Target, a DUF7508 domain-containing protein from Actinomycetota: MGIRLDKPWERLDSDSVSSLQAQLGVYQVADGDGNVLSVGYAGARHPFGIRSALEHEIRLHGKKATLFRYEFTSNYRSRWDELLMLHLHDHGQLPDHQRDEEGRVGRLSPN

Starting binder, a nanobody (VHH): EVQLQASGGGFVQPGGSLRLSCAASGAPSGTYIMGWFRQAPGKEREFVSAILNTGSGSHYYADSVKGRFTISRDNSKNTVYLQMNSLRAEDTATYYCAWIRVDDGSRYTDYWGQGTQVTVSS

In silico complex, binder last:
């Protein structure tokens, strides 16, 4: 079994995000009840690492997104894959907000 | 486009075994979580097992099947398998395979097969 990102939640707001170090890594964003909205990463294309990624999450989710937690790592891609597998194991599905609308072609309902 | 074909279901007595297969065609290159899910009548679909197509093939099982089911892959055939041993009546369900592409941008695309019936009965 992989290692979960089980750190205490922090309040997601502009002040908390602006004080973060501009480093690469992985993160989770949740609503006030702790329901995970996003499992994400910040890689080479994020100019300020996790800070930039979390600023985007605030814009994407608005007032729903109230909590976050993170882990700095240069191995963000493998760590992200691991976190997604663990989320799927724990919840039976990945966060619906992360589903790519353009990729829905070819999906089939259960019989 | 991506098409998934699940097969290998059938009728089996308690304690028996079945091997499910899920072959993908038209799947673009990428990182995939390849999984098995099941749904019994009147219940929500539940996670059974999943395996990553990259690296050493990290994999997980639902607690209800751990020790009895084994997931495996053959990337050269774009196929994922589920070996189901020591089957019980509660394993009766339609089994669906899914390939979840997790490439870039913190987003995913999921593709689903039509399912294969597994019935465990005396």
């Amino acid at each position: 079994m992989g290692i979960r990102l089980d750190k205490p939640w922090e309040r997601l707001d502009s002040d908390s995000v602006s004080s973060l170090q501009a480093q690469l890594g992985v993160y989770q964003v949740a609503d006030g009840d702790g329901n995970v909205l996003s499992v994400g990463y910040a890689g080479a294309r994020h100019p300020f690492g996790i800070r930039s990624a979390l600023e985007h999450e605030i814009r994407l989710h608005g007032k729903k997104a109230t909590l976050f937690r993170y882990e700095f790592t240069s191995n963000y891609r493998s760590r992200w894959d691991e976190l997604l597998m663990l989320h799927l194991h724990d919840h039976g599905q990945l966060p619906d907000h992360q589903r790519d609308e353009e990729g829905r072609v070819g999906r089939l309902s259960p019989n | 486009e991506v098409q998934l074909q699940a097969s290998g279901g059938g009728f089996v007595q308690p304690g028996g075994s079945l091997r499910l297969s899920c072959a993908a065609s038209g799947a673009p290159s990428g990182t995939y979580i390849m999984g098995w899910f099941r749904q019994a009548p009147g219940k929500e679909r539940e996670f059974v097992s999943a395996i990553l197509n990259t690296g050493s093939g990290s994999h997980y099982y639902a607690d209800s099947v751990k020790g009895r089911f084994t997931i495996s892959r053959d990337n050269s055939k774009n196929t994922v398998y589920l070996q189901m041993n020591s089957l019980r009546a509660e394993d009766t369900a339609t089994y669906y395979c899914a390939w979840i592409r997790v490439d870039d941008g913190s987003r995913y695309t999921d593709y689903w097969g039509q399912g294969t019936q597994v019935t465990v009965s005396s």

The site had two main parts. The binder's framework, CDR1 and CDR2 covered a helical target surface bearing D81, M85, L88 and H89, while CDR3 reached target Y41, R77, W80 and L84 and ran along the stretch from L94 to D100. Residues are numbered sequentially along each chain, not by an antibody scheme. All structures and binding effects came from computation rather than measurement.

## Mutant 1: D110Q

D110Q left the nanobody a far weaker predicted binder. In CDR3, D110 had formed a salt bridge with target R99. Glutamine still lay against that arginine but could not pair with its charge, which probably explained the loss. A backbone hydrogen bond from binder Y61 to target H89 also disappeared. The starting design remained the incumbent.

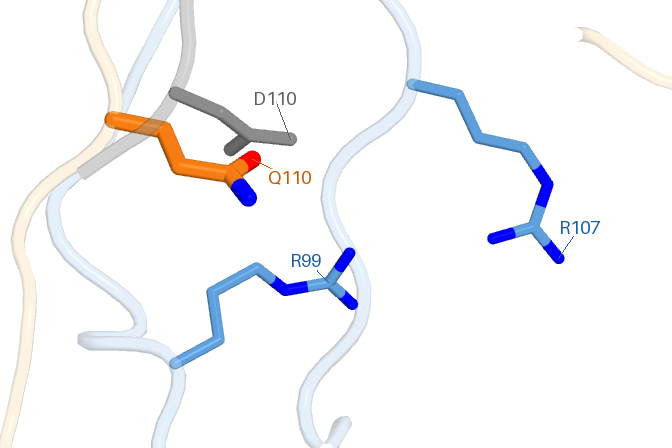
D110Q beside target R99 and R107, with the old side chain gray, the new one orange and target residues blue. Only one of the repeated predictions is pictured each time, with dashes for its possible hydrogen bonds; a bond that most other predictions lack is treated as absent in the text.

## Mutant 2: D103F

D103F was flagged as probably much looser than the incumbent. This CDR3 aspartate had only grazed target Y41, R77 and W80, yet with phenylalanine the binder could not be placed reliably. Such light contacts did not explain the loss, although the bulky ring may have disturbed the loop.

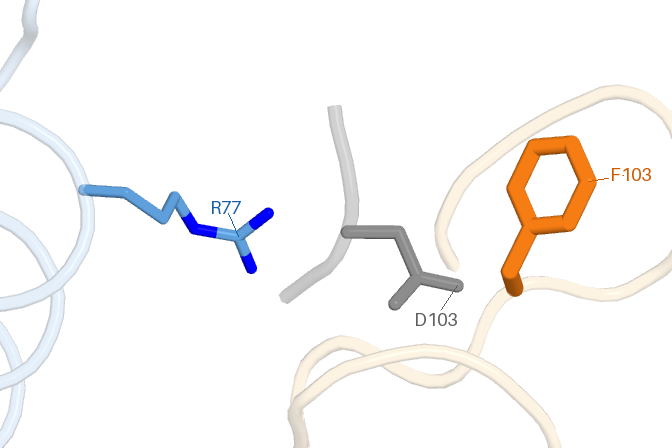
D103F laid onto the earlier design's pose, near target R77.

## Mutant 3: S58L

The S58L mutant was predicted to be better able to bind the target. Serine at this CDR2 position had scarcely reached target M85, whereas leucine rested against both M85 and E82. The larger nonpolar side chain presumably buried more of the methionine and of the glutamate's aliphatic stem. This mutant became the incumbent.

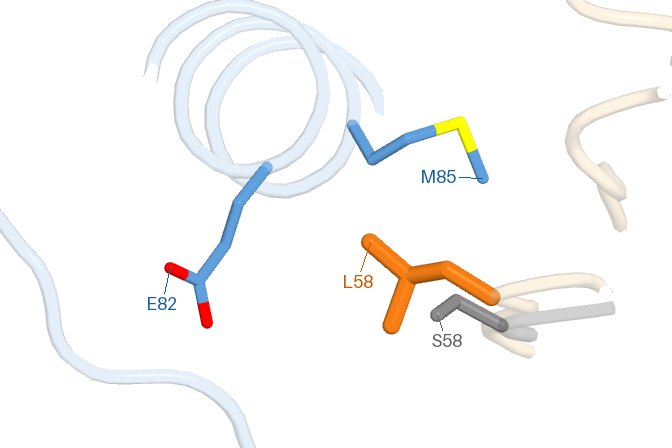
S58L with target E82 and M85.

## Mutant 4: S106G/T109K

Given S106G/T109K, the binder was expected to bind about as well as before. In the incumbent's CDR3, S106 only brushed target Q98, and T109 target D100 and G103. Glycine made a backbone hydrogen bond to Q98, while lysine lay against D100 and formed a salt bridge with target E102.

Elsewhere, binder D104 gained a backbone hydrogen bond to target Y41, but binder D103 approached the like-charged target D100, and binder Y60 lost its bond to target G2. These effects may have cancelled, and neither change was kept.

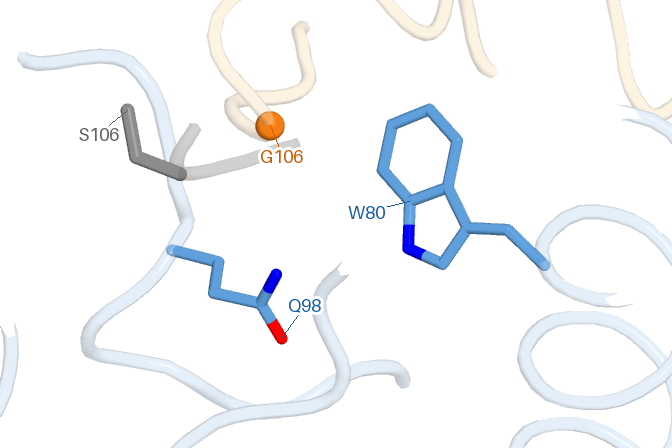
S106G with target W80 and Q98.

## Mutant 5: T109K

T109K alone left predicted binding essentially unchanged. Lysine settled against target D100 and G103, which threonine had only skimmed, but formed no salt bridge this time. Extra contact with this loop appeared to be worth little, and the incumbent stood.

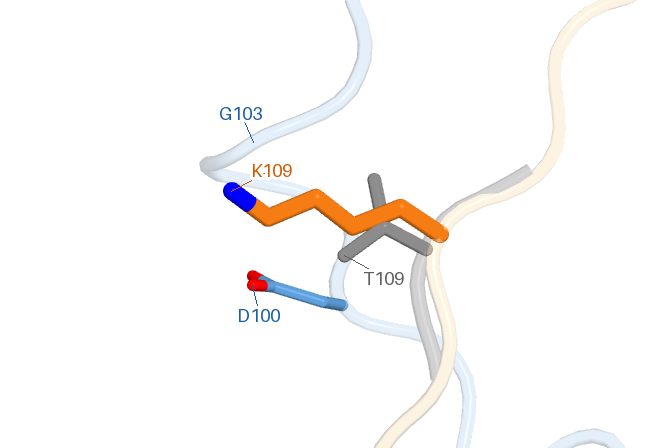
T109K with target D100 and G103.

## Mutant 6: L58G/T109V

L58G/T109V registered as probably far looser than the incumbent. No dependable model of the complex emerged. Glycine removed the side chain that had covered target E82 and M85, while valine replaced a threonine with little contact. Losing leucine was the likelier cause, but the changes were not separated.

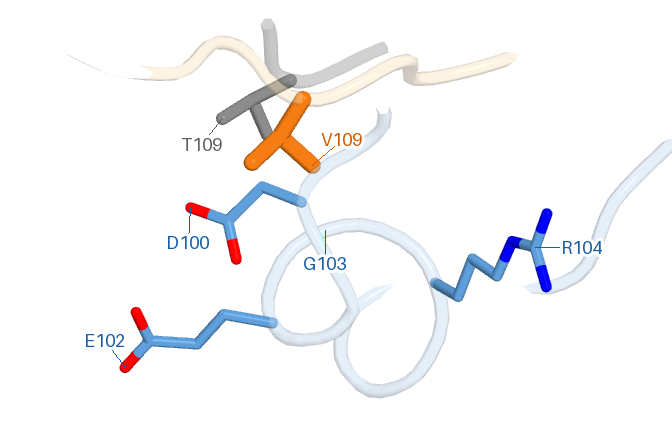
T109V laid onto the earlier design's pose, near target D100, E102, G103 and R104.

## Mutant 7: I51T/Y108V

The I51T/Y108V mutant was predicted to be much less able to bind. CDR2 position 51 stayed at the margin of target M85. In CDR3, Y108 had lain against target L94, Q98 and R99, hydrogen-bonded to the P95 backbone, and paired its main chain with those of Q98 and D100. Valine retained only the Q98 and R99 interactions.

The binder also shifted, drawing its L58 off target E82 and M85 and breaking the bond from its Y60 to target G2. Loss of the tyrosine was a plausible cause, though I51T could have contributed.

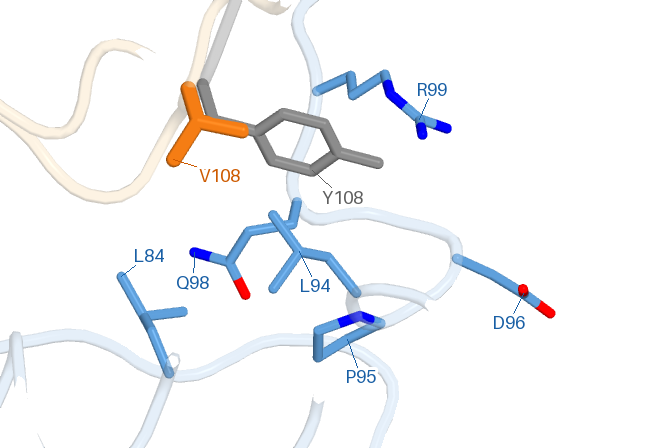
Y108V with target L84, L94, P95, D96, Q98 and R99.

## Mutant 8: D103L/S106G

With D103L/S106G, the binder was expected to bind much as the incumbent did. Leucine traded the aspartate's faint contacts for a place against target D100, and glycine again made a backbone hydrogen bond to target Q98. Unlike phenylalanine, leucine seemed to be accommodated at position 103, but the pair was not carried forward.

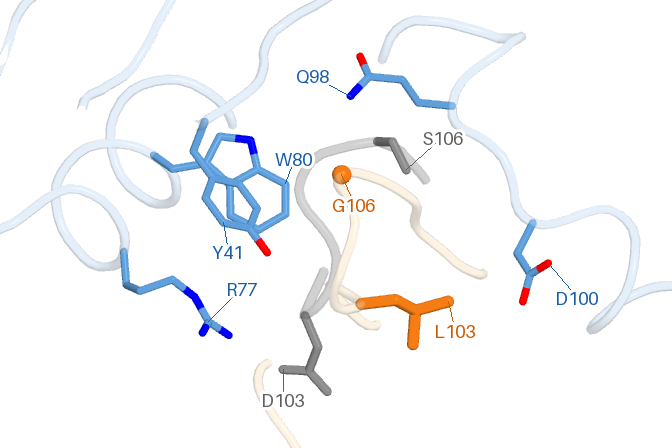
D103L/S106G with target Y41, R77, W80, Q98 and D100.

## Mutant 9: S106G

S106G alone left the nanobody an about equally good predicted binder. Backbone hydrogen bonds formed from G106 to target Q98 and from binder D104 to target Y41. Possibly offsetting them, binder D103 neared target D100 and binder Y60 lost its bond to target G2. These rearrangements, also seen in mutant 4, therefore did not require T109K. Serine was retained.

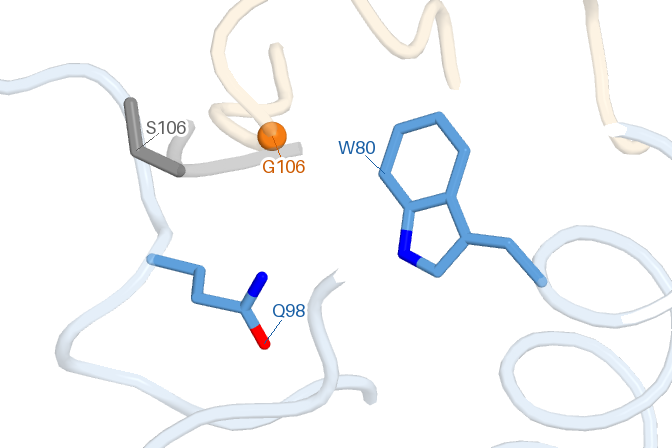
S106G with target W80 and Q98.

## Mutant 10: A50W

A50W was flagged as probably much looser than the incumbent. The CDR2 alanine had sat just within reach of target M85 and L88, and the mutant had no reliable bound position. There was probably too little room for an indole ring between the binder and this helix.

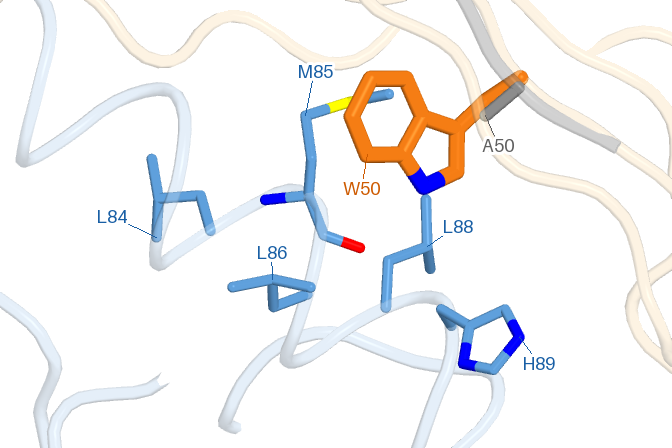
A50W laid onto the earlier design's pose, near target L84, M85, L86, L88 and H89.

## Mutant 11: D103Y/R107Y

The D103Y/R107Y mutant was modelled as less able to bind. Y103 made only glancing contact with target W80 and D100. Binder R107, in CDR3, had hydrogen-bonded to the target R99 backbone and leaned on D100, whereas tyrosine lay against target Q98 and R104. A new bond from binder Y108 to target R99 apparently did not compensate, and neither change could be blamed alone.

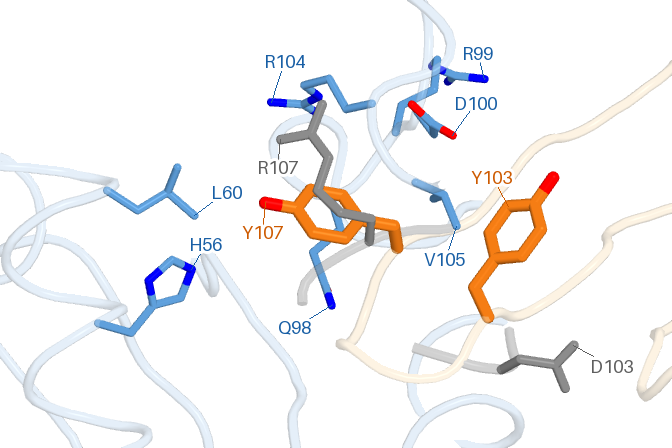
D103Y/R107Y with nearby target residues, including Q98, R99, D100 and R104.

## Mutant 12: T54S/D103L

Given T54S/D103L, the binder was expected to bind about the same. In CDR2, serine gave up threonine's marginal contact with target D81, while L103 again met target D100. Binder I100 and S106 gained contact with target L94 and W80, respectively, without evident net benefit. The incumbent was unchanged.

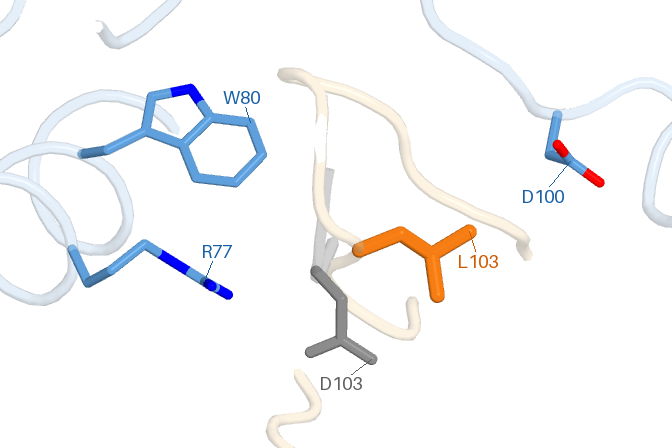
D103L with target R77, W80 and D100.

## Mutant 13: Y108E

Y108E left the nanobody a far weaker predicted binder. The complex could not be modelled with confidence. Glutamate removed the ring that had spanned target L94, Q98 and R99, and would have put a negative charge near the target's acidic D100, E101 and E102. Both lost packing and repulsion were plausible causes.

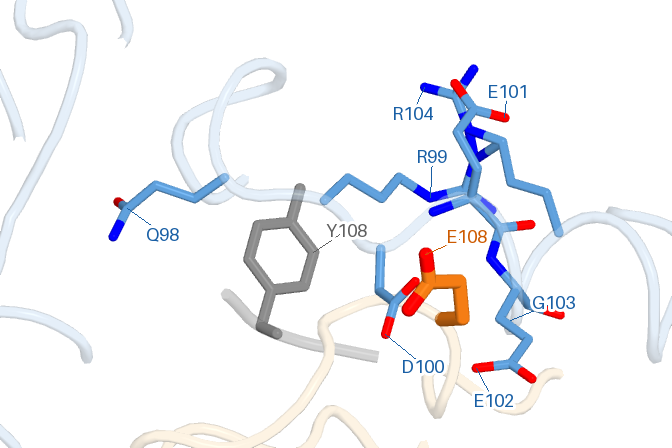
Y108E laid onto the earlier design's pose, beside target Q98 through R104.

## Mutant 14: L58T/S106D

L58T/S106D came out as probably far looser than the incumbent. The shorter threonine lost leucine's contact with target E82 and hardly reached M85. Aspartate at position 106 only skimmed target W80 and Q98, adding a charge with no evident partner. Either change could have been responsible.

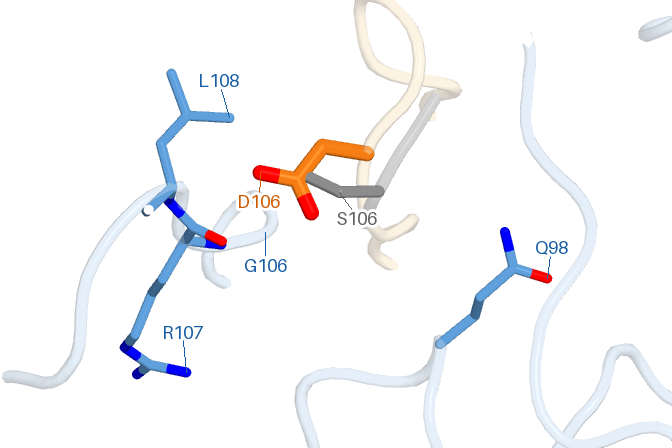
S106D with target Q98, G106, R107 and L108.

## Mutant 15: V102L/T109K

The V102L/T109K mutant was predicted to be better able to bind. In CDR3, leucine kept valine's backbone hydrogen bond to target R77 and its contacts with W80 and L84, and extended to D81. K109 only grazed target D100. Binder I100 and S106 gained contact with target L94 and Y41, respectively, although binder D103 approached the like charge of target D100.

Since T109K alone had been neutral, the gain probably came from leucine filling more space against the helix. Both changes joined S58L in the new incumbent.

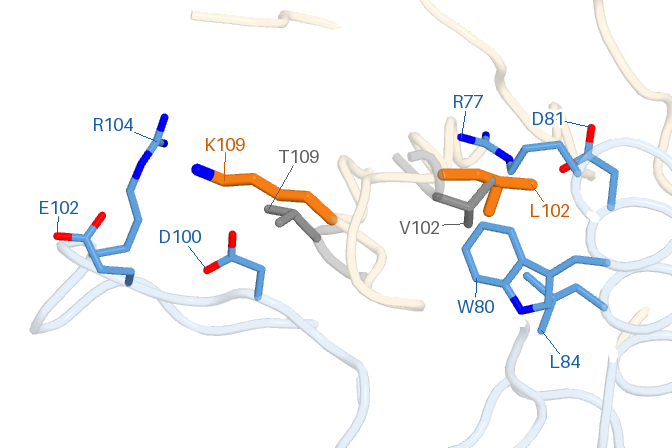
V102L/T109K with target R77, W80, D81, L84, D100, E102 and R104.

## Mutant 16: Y108L

With Y108L, the binder was expected to bind worse than the new incumbent. Leucine touched target W80 and Q98 but lost tyrosine's hydrogen bonds and its contacts with L94 and R99. Binder S106 also let go of target Y41. Although binder D103 moved away from target D100, nonpolar bulk alone seemed unable to replace the tyrosine.

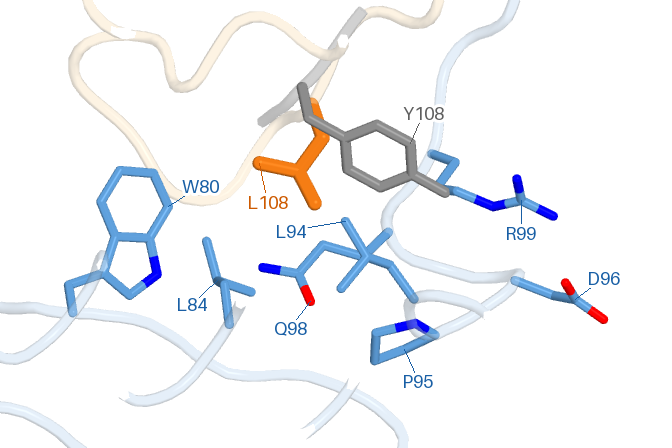
Y108L with target W80, L84, L94, P95, D96, Q98 and R99.

## Mutant 17: L58N/D104T

L58N/D104T left predicted binding far weaker. No trustworthy bound arrangement was found. Asparagine put a polar amide where leucine had covered target E82 and M85, and threonine removed the CDR3 carboxylate that formed salt bridges with target R45 and R77 in the incumbent. Both losses may have mattered.

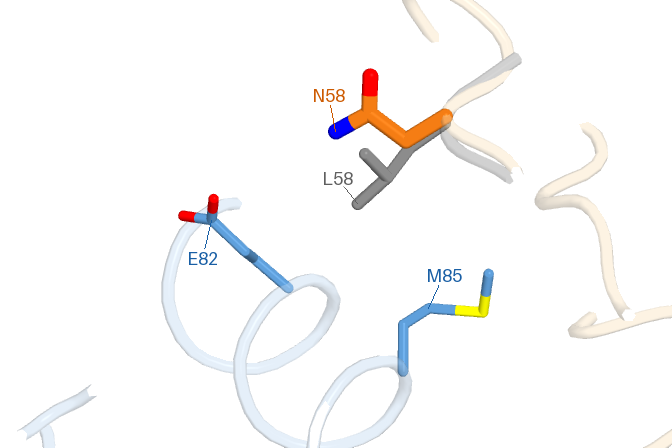
L58N laid onto the earlier design's pose, near target E82 and M85.

## Mutant 18: R107D/D110V

R107D/D110V was flagged as probably much looser than the incumbent. Binder R107 had hydrogen-bonded to the backbone of target R99, and D110 had paired with its charge. Both links vanished, with aspartate lying against target Q98 and valine against target V105. Binder A50 and S106 also lost contact with target M85 and W80, respectively. The result was consistent with D110Q, although R107D may have added to the loss.

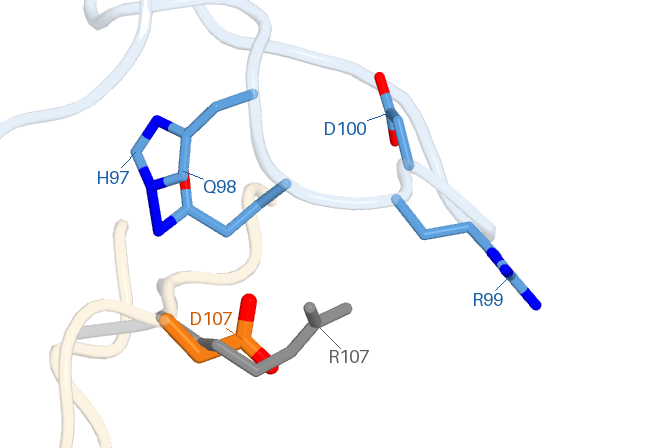
R107D with target H97, Q98, R99 and D100.

## Mutant 19: I100E/S106Y

The I100E/S106Y mutant was predicted to be far less able to bind. It could not be positioned with confidence. In CDR3, I100 had rested on target L94, a nonpolar partner ill suited to glutamate. S106 had fitted against target Y41 and W80, hydrogen-bonding to Y41 and Q98, in a space perhaps too small for tyrosine. The two effects were not separated.

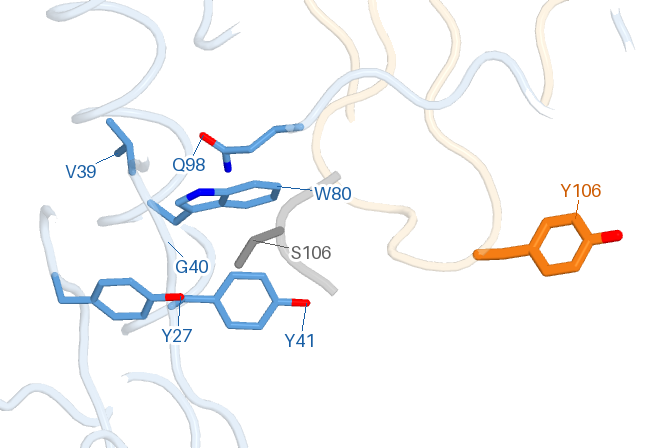
S106Y laid onto the earlier design's pose, near target Y27, V39, G40, Y41, W80 and Q98.

## Final design and target preferences

The best design carried S58L/V102L/T109K and was predicted to bind far better than the start, with a confidently modelled interface.

Final sequence: EVQLQASGGGFVQPGGSLRLSCAASGAPSGTYIMGWFRQAPGKEREFVSAILNTGSGLHYYADSVKGRFTISRDNSKNTVYLQMNSLRAEDTATYYCAWIRLDDGSRYKDYWGQGTQVTVSS

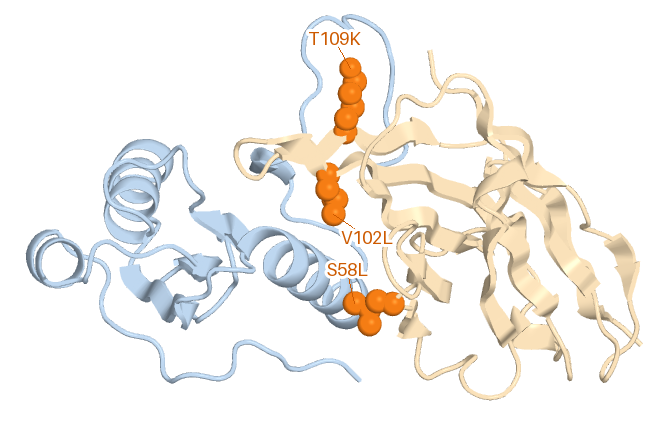
The final complex, with the target pale blue, the binder pale orange and the side chains changed by S58L/V102L/T109K as orange spheres.

The predictions favored nonpolar cover for the target's helical surface from W80 to H89. Leucines at binder positions 58 and, by inference, 102 extended the patch formed by I33, F37, F47, L52 and Y60, which were not varied. Along target L94 to D100, they favored tyrosine at binder position 108, for both packing and hydrogen bonding, and aspartate at 110 opposite target R99.

Paired changes gave less certain support for keeping the binder's nonpolar I100, its R107, and its acidic D104 opposite target R45 and R77. Binder position 106 accepted serine or glycine, 109 threonine or lysine, and 103 aspartate or leucine. The predictions disfavored tryptophan at 50, phenylalanine at 103, replacement of Y108 and loss of the charge at 110. Mutants with glycine, threonine or asparagine at 58, or aspartate or tyrosine at 106, also fared poorly, though each carried a second change.